Interviewer: The target is Ribonuclease P protein component 4 from Candidatus Lokiarchaeota archaeon, and the binder is a small protein of 63 residues.
Target sequence: MTRGKKRIWKNIKDRASNQIDSYFDEIDKIYQKDMNLANRYLAICRNIGMRCKVRIPRNKKILICNNCKKLLIPGKTARVRVRHNKRTHVTITCLNCKNFKRYYVEKKQGSK
Starting binder sequence: MSFLEKALEAKSYKEFERLMNEYYDNYWKNEGPGASLKEIVKQILYEMKVVKEFVEKMKKENQ

A model of the two together, with the target as the first chain:
């Protein structure tokens, strides 16, 4: 791969990242008034990421349901809980599809 | 003292769960329209940091 082609791909990925950021800014303006439109914009962000091979940052991805891909807003479309079973974790539950994510705050205990 | 600071003083995992889940019910219900996505993420991550801090405290006390 030539240096020119590497630079072109970097520029495409940088523009895709900026577009994703811009769509999240738009989602921020509209999600309280029109959640359906917010979810359509979120789908566009996901498509941009897939086409351009750009990952949505983890700090944005926490607001996306793994199952139905809809926006997770605590107290509205998502419920947050702390649980301690074997390991302490935070659970974020999607109220649309009831799927949930666990975020562990401690490393898994070693062997037995 | 804030509610999360009070939760950090819990003496058991069960008490901490109760206090944190009470906080989640009160805070996120009362967070009105206008919270930005950046502030929501920032708050979720801060809350996870508080949970991690409590776990570390409990491990230190149980050594």
């Amino acid at each position: 791969m030539t240096r020119g082609k590497k630079r072109i791909w970097k520029n495409i990925k940088d523009r895709a990242s900026n577009q994703i950021d811009s769509y999240f800014d738009e989602i921020d303006k509209i999600y309280q008034k029109d959640m359906n439109l917010a979810n359509r914009y979120l789908a566009i962000c996901r498509n941009i990421g897939m086409r351009c091979k750009v990952r949505i940052p983890r700090n944005k991805k926490i607001l996306i349901c793994n199952n139905c891909k809809k926006l997770l807003i605590p107290g509205k479309t998502a419920r947050v809980r702390v649980r301690h079973n074997k390991r302490t974790h935070v659970t974020i539950t999607c109220l649309n599809c009831k799927n949930f994510k666990r975020y562990y705050v401690e490393k898994k205990q070693g062997s037995k | 003292m804030s509610f999360l600071e009070k939760a950090l003083e819990a003496k058991s995992y069960k008490e901490f769960e109760r206090l944190m889940n009470e906080y989640y019910d009160n805070y996120w219900k009362n967070e009105g329209p206008g919270a930005s996505l950046k502030e929501i993420v920032k708050q979720i991550l801060y809350e996870m940091k508080v949970v991690k801090e409590f776990v570390e405290k409990m491990k230190k006390e149980n050594q």

Designer: The structures and the outcomes we discuss are all computed, judged at the predicted binding interface and not measured, so whether any of these designs really binds is unknown.

Interviewer: The first trial makes two swaps in the starting design: P33K, in the loop between the binder's second and third helices, and V51A, on the third helix. Is binding to the target preserved, improved or reduced following P33K and V51A?

Designer: Improved, by prediction, so both swaps are carried forward. Pro33 only grazes the target's Gln32, and Lys33 has no steady contact at all. Val51 rests on the target's Val82 and Val105, while the smaller Ala51 keeps only Val105. Nearby, the binder's Ile44 gains the target's Ile92, but Glu17 and Tyr24 both lose contact with Val82, and Tyr24 also leaves Arg81. The contact changes are mostly losses, so they don't explain the gain, and the two swaps can't be credited separately.

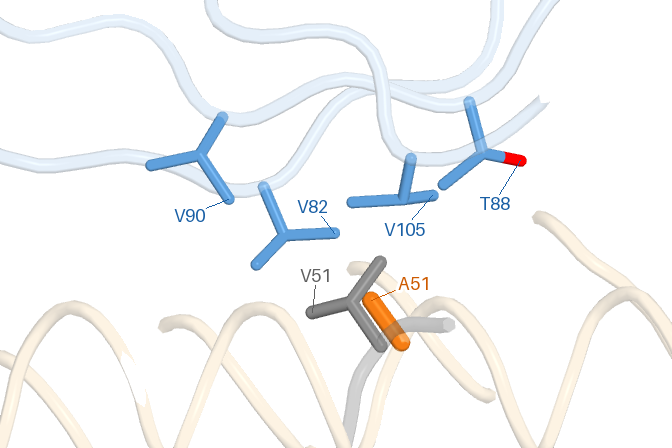
V51A on the binder, with the old side chain in gray, the new one in orange, and the target's Val82, Thr88, Val90 and Val105 in blue. These views use one predicted model apiece and draw its polar contacts as dashes; the text goes by what most predictions agree on, which may be fewer bonds.

Interviewer: Next come F16L on the second helix, A35S in the loop and V55A on the third helix. Real talk, is F16L with A35S and V55A bad news for binding?

Designer: No, it's neutral news: predicted binding stays about the same, and the best design so far is unchanged. Phe16 lies against the target's Val82, which Leu16 only brushes. Val55 rests on Thr88 and Glu106 of the target, and Ala55 makes just slight contact with both. At position 35 the binder's backbone hydrogen-bonds to Tyr31 with either residue, as one might expect when the side chain isn't making the bond. Elsewhere Tyr24 regains Arg81 and Ala51 loses Val105. My inference is that trimming these greasy side chains at the edge costs little.

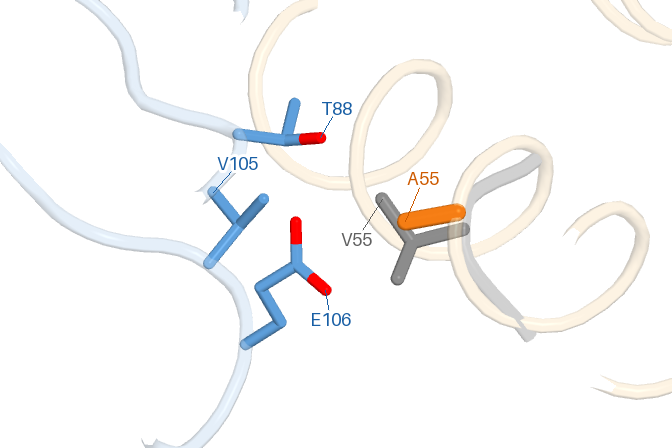
V55A on the binder, beside the target's Thr88, Val105 and Glu106.

Interviewer: This trial pairs S36G with L37K, where the third helix begins. I'm worried S36G and L37K might wreck binding. Should I be?

Designer: Yes, binding is predicted to worsen, and neither swap is kept. Leu37 sits among the target's Ile27, Asp28, Tyr31 and Leu63. Lys37 still reaches Asp28 and Leu63 and adds Phe24, but it gives up Ile27 and Tyr31. The binder's backbone keeps its hydrogen bond to Asp28. Position 36 only skims Asp28, before and after. Ile40 also trades the target's Ile73 for Leu63, and Tyr24 picks up Arg81. A likely reason is that a charged side chain suits this mostly greasy patch poorly, though S36G came along and may share the blame.

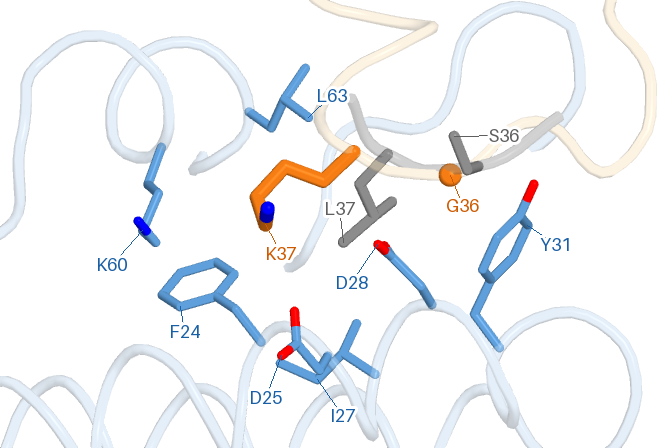
L37K and S36G on the binder, with the target's Phe24, Asp25, Ile27, Asp28, Tyr31, Lys60 and Leu63.

Interviewer: Now E17D on the second helix, which keeps the negative charge on a shorter side chain, and V55Q on the third, which swaps a greasy residue for a polar one. Could E17D and V55Q weaken the interaction with the target?

Designer: Yes, together they likely weaken it, so the best design so far stands. Glu17 lies along the target's Arg83 and His84, and its side chain hydrogen-bonds to the backbone of His84. Asp17 keeps all of that and even touches Val82. Gln55 exchanges Val55's greasy contact with Thr88 and Glu106 for hydrogen bonds to the same two residues. Ala51 loses Val105. On paper little is missing, so the contacts don't account for the drop, and nothing here says which swap matters more.

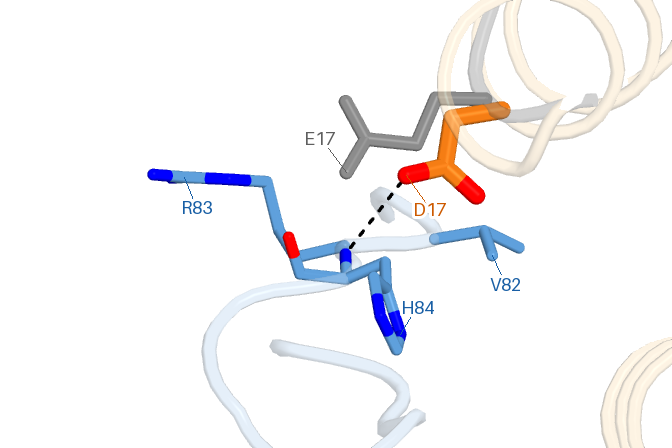
E17D on the binder, facing the target's Val82, Arg83 and His84.

Interviewer: The next trial brings back F16L and adds D25T, also on the second helix, which removes a negative charge. I'd be grateful to learn whether the F16L and D25T variant is expected to keep, gain or lose binding to the target.

Designer: It's likely to keep it, at about the same level, and the best design so far doesn't change. Asp25 forms a salt bridge, a pairing of opposite charges, with the target's Arg81. Thr25 has no charge to offer and merely grazes that arginine. Leu16 loses steady contact with the target's Val82. I infer that the salt bridge adds little here, perhaps because such a pair also has to give up its contact with water.

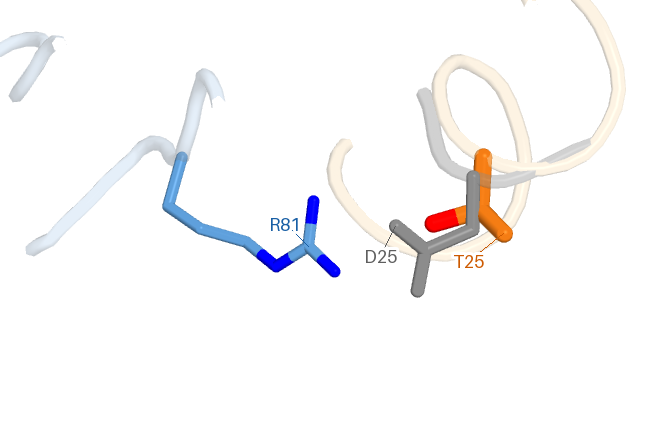
D25T on the binder, next to the target's Arg81.

Interviewer: Three swaps now: Y24L and N26Y on the second helix, and V41T on the third. Is predicted binding preserved, improved or reduced following Y24L, N26Y and V41T?

Designer: Improved, as modelled, and all three swaps join the best design so far. Tyr24 rests on the target's Val80; Leu24 holds that contact and adds Arg81. Residue 26 has no steady contact with the target, whether Asn or Tyr. Val41 packs among Asn59, Ile62 and Leu63 on the target. Thr41 drops the last two, but its side chain hydrogen-bonds to the backbone of Asn59 while still resting on that residue. That bond may offset the lost greasy contact. The gain belongs to the three swaps as a set, since nothing in this trial separates them.

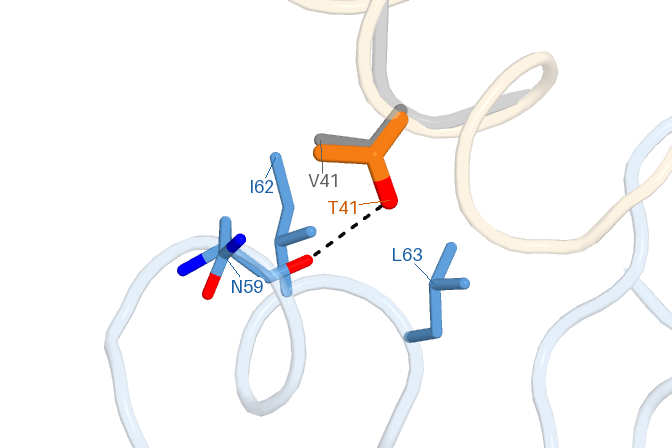
V41T on the binder, with the target's Asn59, Ile62 and Leu63.

Interviewer: From that new best, the next trial tries W28Y near the end of the second helix, then T41V and L45M on the third. So T41V undoes one of the swaps just accepted. Real talk, is W28Y with T41V and L45M bad news for binding?

Designer: No, neutral news: the prediction barely moves, and the best design so far keeps Trp28, Thr41 and Leu45. Trp28 lies on the target's Pro74, and Tyr28 covers Pro74 and reaches Val80 too. Val41 returns to Asn59, Ile62 and Leu63 but gives up the hydrogen bond to Asn59's backbone. Residue 45 only skims Ile62, as Leu or as Met. The likely reading is that position 41 accepts either trade, a polar bond or more greasy contact.

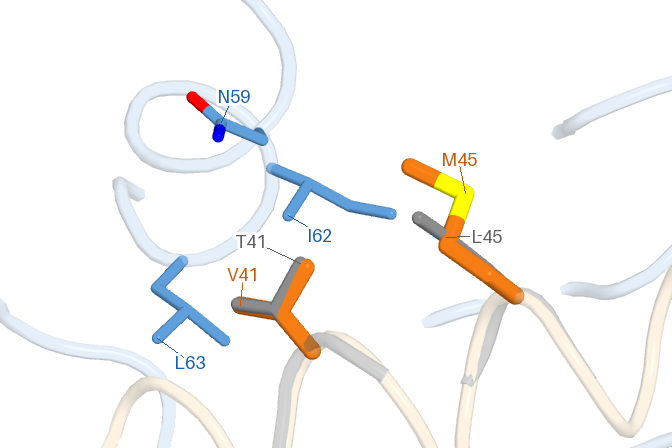
T41V and L45M on the binder, near the target's Asn59, Ile62 and Leu63.

Interviewer: The same idea without the methionine: just W28Y and T41V. I'm worried W28Y and T41V might wreck binding. Should I be?

Designer: No, they seem to leave predicted binding alone, and the best design so far stays put. The contacts repeat the previous trial: Tyr28 on the target's Pro74 and Val80, and Val41 on Asn59, Ile62 and Leu63 without the hydrogen bond. Since the result is about the same with or without L45M, that swap appears to matter little in this setting. Tyr28 is still aromatic, which probably helps it stand in for Trp28 against the proline.

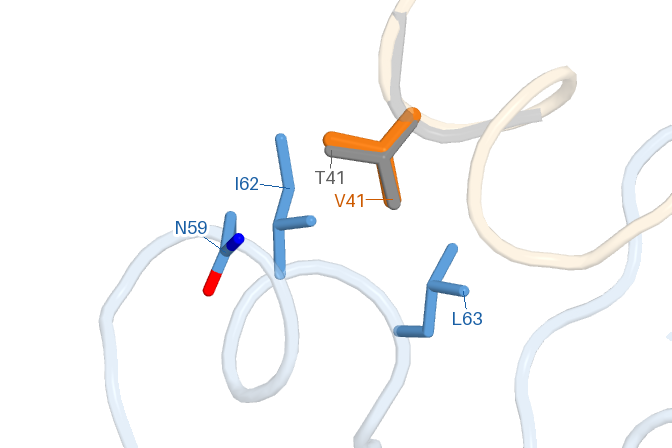
T41V on the binder, with the target's Asn59, Ile62 and Leu63.

Interviewer: Next, E17Q on the second helix removes a charge, G34V puts a branched side chain in the loop, and I40L reshapes a greasy residue on the third helix. Could E17Q, G34V and I40L weaken the interaction with the target?

Designer: Yes, it's predicted to weaken, and none of the three is kept. Gln17 still rests on the target's Arg83, and its side chain still hydrogen-bonds to the backbone of His84, but it no longer packs against His84 itself. At position 34 the binder's backbone loses its hydrogen bond to Gln32, and Val34 just brushes that residue. Ile40 covers Ile73 and Pro74, while Leu40 covers only Ile73. Each swap gives something up, so the combined losses may explain the drop, but no single one can be blamed.

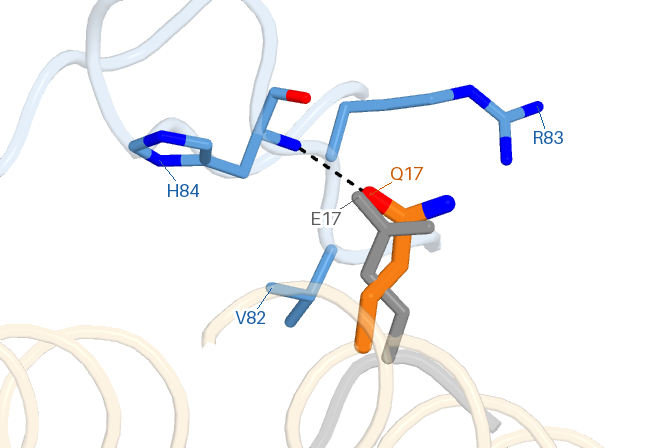
E17Q on the binder, by the target's Val82, Arg83 and His84.

Interviewer: W28Y and L45M return, this time with E47T on the third helix and with Thr41 left in place. Is the W28Y, L45M and E47T variant expected to keep, gain or lose binding to the target?

Designer: It's expected to keep it, so there's no change to the best design so far. Tyr28 again touches the target's Pro74 and Val80. Met45 now rests on Asn59, where Leu45 only grazed Ile62. Glu47 is barely in contact with Val80, and Thr47 is just as faint against Val82 and Val90. These are small exchanges at the margins, which probably explains the flat result.

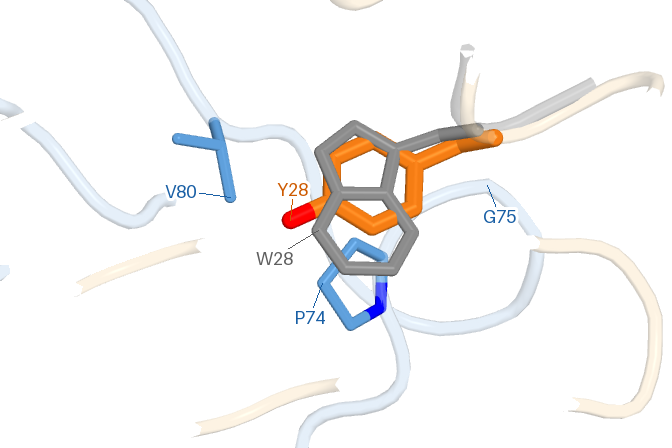
W28Y on the binder, against the target's Pro74, Gly75 and Val80.

Interviewer: Now T41V and L45M with Trp28 left alone. Is binding preserved, improved or reduced following T41V and L45M?

Designer: Preserved, as far as the prediction can tell, and the best design so far holds. Val41 once more swaps the hydrogen bond to the target's Asn59 backbone for contact with Ile62 and Leu63, keeping its place on Asn59. Met45 makes the same faint touch on Ile62 as Leu45. With Trp28 present, the trade at 41 still looks even, which fits the earlier inference.

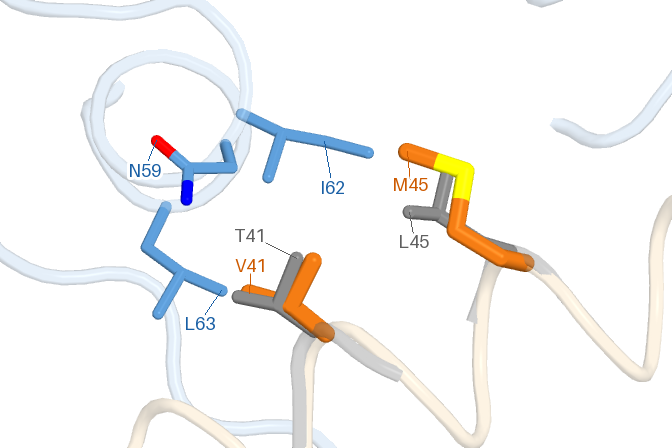
T41V and L45M on the binder, beside the target's Asn59, Ile62 and Leu63.

Interviewer: This trial removes a charge with D25N, puts a polar but uncharged residue at the start of the third helix with L37Q, and adds L45I. Real talk, is D25N with L37Q and L45I bad news for binding?

Designer: No, it's neutral: predicted binding is about the same, and the swaps aren't carried forward. Asn25 loses the salt bridge and only grazes the target's Arg81. Gln37 touches Phe24, Asp28 and Leu63 but leaves Ile27 and Tyr31, much as Lys37 did. It also adds a side-chain hydrogen bond to Asp28 beside the backbone one. Ile45 has no steady contact. Ile40 trades Ile73 for Leu63, and Gly34's backbone loses Gln32. Being uncharged may make Gln easier to accommodate here than Lys, though the two came with different partners.

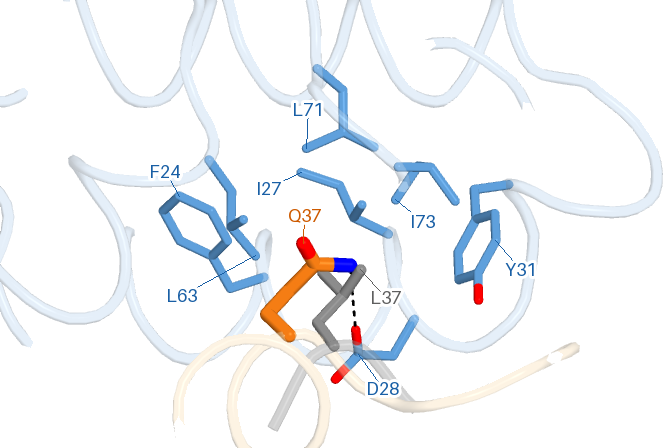
L37Q on the binder, with the target's Phe24, Ile27, Asp28, Tyr31, Leu63, Leu71 and Ile73.

Interviewer: N21E adds a negative charge on the second helix, and A35F puts a large aromatic ring in the loop. I'm worried N21E and A35F might wreck binding. Should I be?

Designer: No, the prediction leaves binding about where it was, and the best design so far remains. Asn21 rests on the target's Arg81, and its side chain hydrogen-bonds to the backbone of Val82. Glu21 gives up that bond, stays on Arg81 and forms salt bridges with Arg81 and Arg83. The new charge pairs probably make up for the lost bond. Phe35 changes little, as the backbone there still bonds to Tyr31, although neighboring Gly34 loses its bond to Gln32.

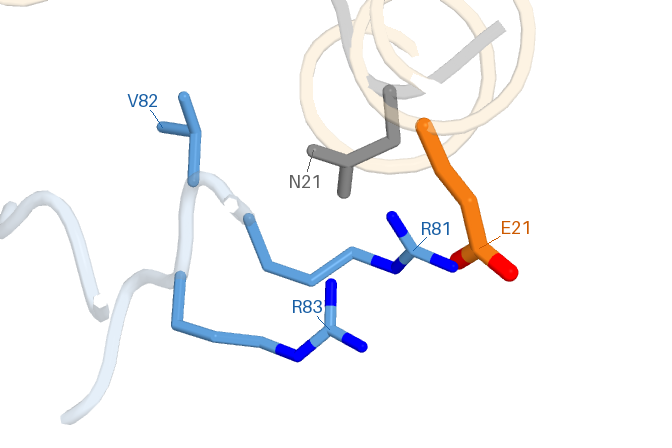
N21E on the binder, facing the target's Arg81, Val82 and Arg83.

Interviewer: W28Y and T41V again, now with Q43H on the third helix. Could W28Y, T41V and Q43H weaken the interaction with the target?

Designer: Unlikely; it should stay similar, and the best design so far is untouched. Tyr28 and Val41 make the contacts already described, with Pro74 and Val80 for the first, and Asn59, Ile62 and Leu63 for the second. Residue 43 has no steady contact with the target, as Gln or His, which probably explains why changing it does so little. Leu24 loses Arg81, with no visible penalty.

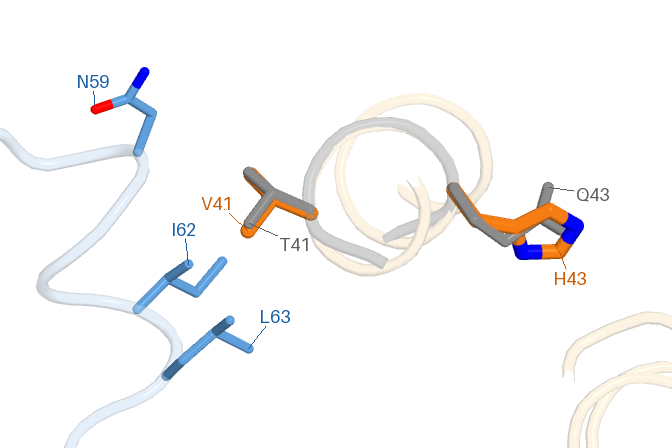
T41V and Q43H on the binder, near the target's Asn59, Ile62 and Leu63.

Interviewer: Two neighbors on the second helix change together: F16M trades an aromatic ring for a flexible chain, and M20Y does the reverse. Should we expect the F16M and M20Y variant to keep, gain or lose binding to the target?

Designer: It's likely to lose binding, so Phe16 and Met20 stay. Yet both positions rest on the target's Val82 before and after, so the listed contacts don't explain the drop. One possibility is that the bulkier, partly polar Tyr20 fits less well against that small greasy residue, but the pair was only tried together.

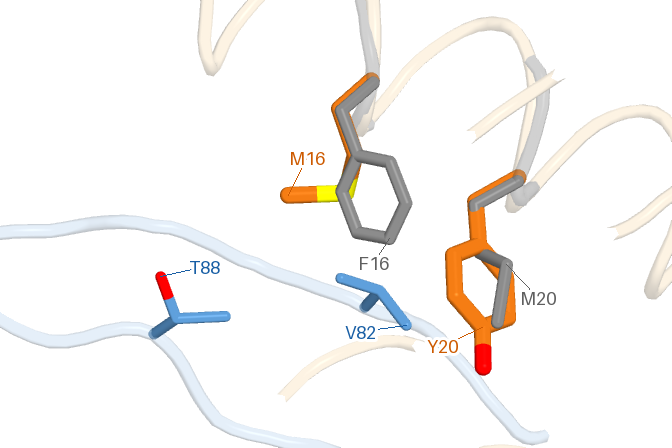
F16M and M20Y on the binder, with the target's Val82 and Thr88.

Interviewer: M20I keeps position 20 greasy, and A35K puts a long charged side chain in the loop. Is binding preserved, improved or reduced following M20I and A35K?

Designer: Preserved, by prediction, with the best design so far unchanged. Ile20 rests on the target's Val82 just as Met20 does, presumably because both are greasy. Lys35 leaves the backbone hydrogen bond to Tyr31 in place. Gly34's backbone bond to Gln32 disappears again, without an evident cost.

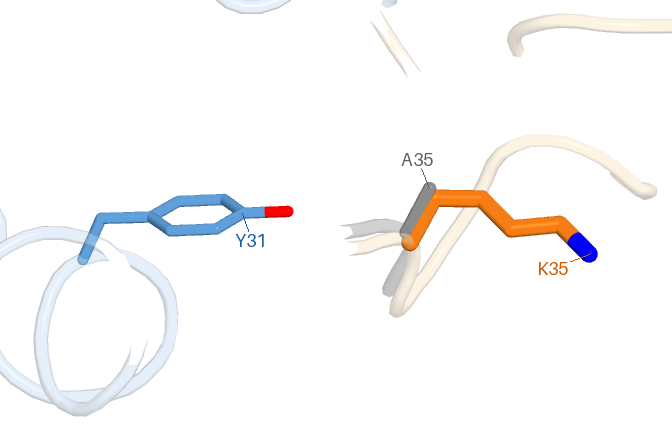
A35K on the binder, beside the target's Tyr31.

Interviewer: L24M, S36T and V55A come next, one on the second helix and two on the third. Real talk, is L24M with S36T and V55A bad news for binding?

Designer: No, neutral news again in the prediction, and the best design so far stays. Met24 keeps the target's Val80 and Arg81 and adds Val82. Thr36 settles on Asp28, which Ser36 only grazed. Ala55 holds Glu106 but loses Thr88. Around them, Leu37 gains Leu71, Ile40 gains Leu63, and Ala51 trades Val105 for Val82. Met and Leu are both greasy and similar in size, so the likeness at 24 is no surprise. The extra contacts bring no predicted gain.

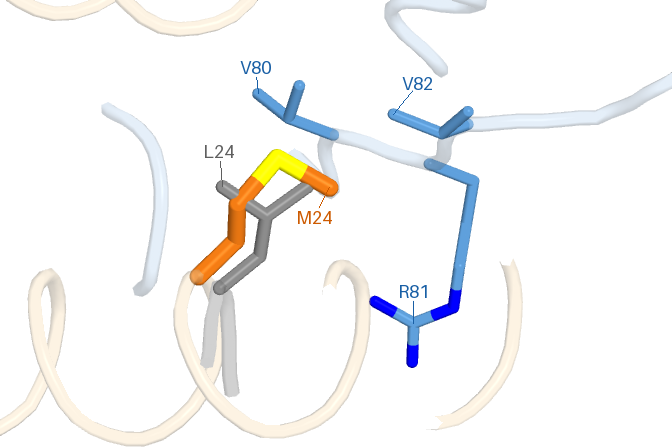
L24M on the binder, against the target's Val80, Arg81 and Val82.

Interviewer: E17K reverses the charge at position 17, and W28Y comes with it. I'm worried E17K and W28Y might wreck binding. Should I be?

Designer: No, predicted binding stays about the same, and neither swap is adopted. Lys17 loses Glu17's hydrogen bond to the backbone of His84 and only brushes Val82, Arg83 and His84. Lys52 also loses Val105, while Tyr28 spans the target's Pro74 and Val80 as before. A positive charge near Arg83 might be expected to hurt, so the contacts don't explain why the result holds.

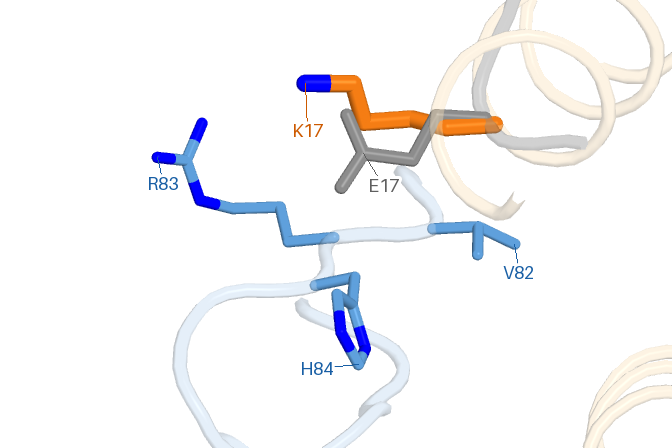
E17K on the binder, near the target's Val82, Arg83 and His84.

Interviewer: Which design finishes as the overall best?

Designer: The one carrying P33K and V51A from the first trial plus Y24L, N26Y and V41T from the later improvement. It is predicted to bind better than the start.
Final binder sequence: MSFLEKALEAKSYKEFERLMNEYLDYYWKNEGKGASLKEITKQILYEMKVAKEFVEKMKKENQ

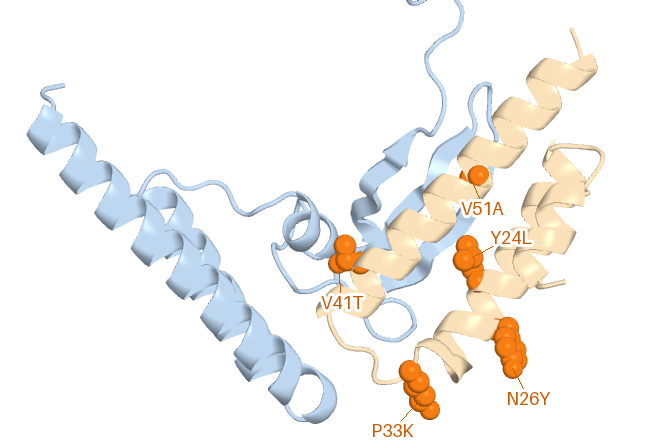
The whole final complex, with the target in pale blue, the binder in pale orange, and the side chains that differ from the start as orange spheres.

Interviewer: So what does this target want from a binder?

Designer: The predictions favor two helices with different jobs. The second lies along the target's strand from Val80 to His84. Positions 16, 20 and 24 there want greasy side chains: Leu or Met serves at 24, Met or Ile at 20, and Phe or Leu at 16. Avoid pairing Met16 with Tyr20. Position 21 can use Asn or Glu, and the charge at 25 looks dispensable.

At 28, an aromatic residue suits Pro74, and Trp and Tyr look equivalent. Position 17 is less clear: Asp and Gln each appeared in weaker combinations, yet Lys did not, so keeping Glu is only the cautious choice.

On the third helix, keep Leu37 among Ile27, Asp28, Tyr31 and Leu63. Gln was tolerated there, but Lys came with a loss, shared with S36G. Position 41 takes Thr or Val. Ala serves at 51, and Val or Ala at 55, while Gln55 appeared in a weaker pair. Keep Ile40 and Gly34 as a precaution, because their replacements were tested only together, alongside E17Q.

In the loop, position 35 bonds through its backbone and tolerates Ala, Ser, Phe or Lys. Above all, the predictions don't reward counting contacts: several swaps gained some without improving, and the first improvement lost some.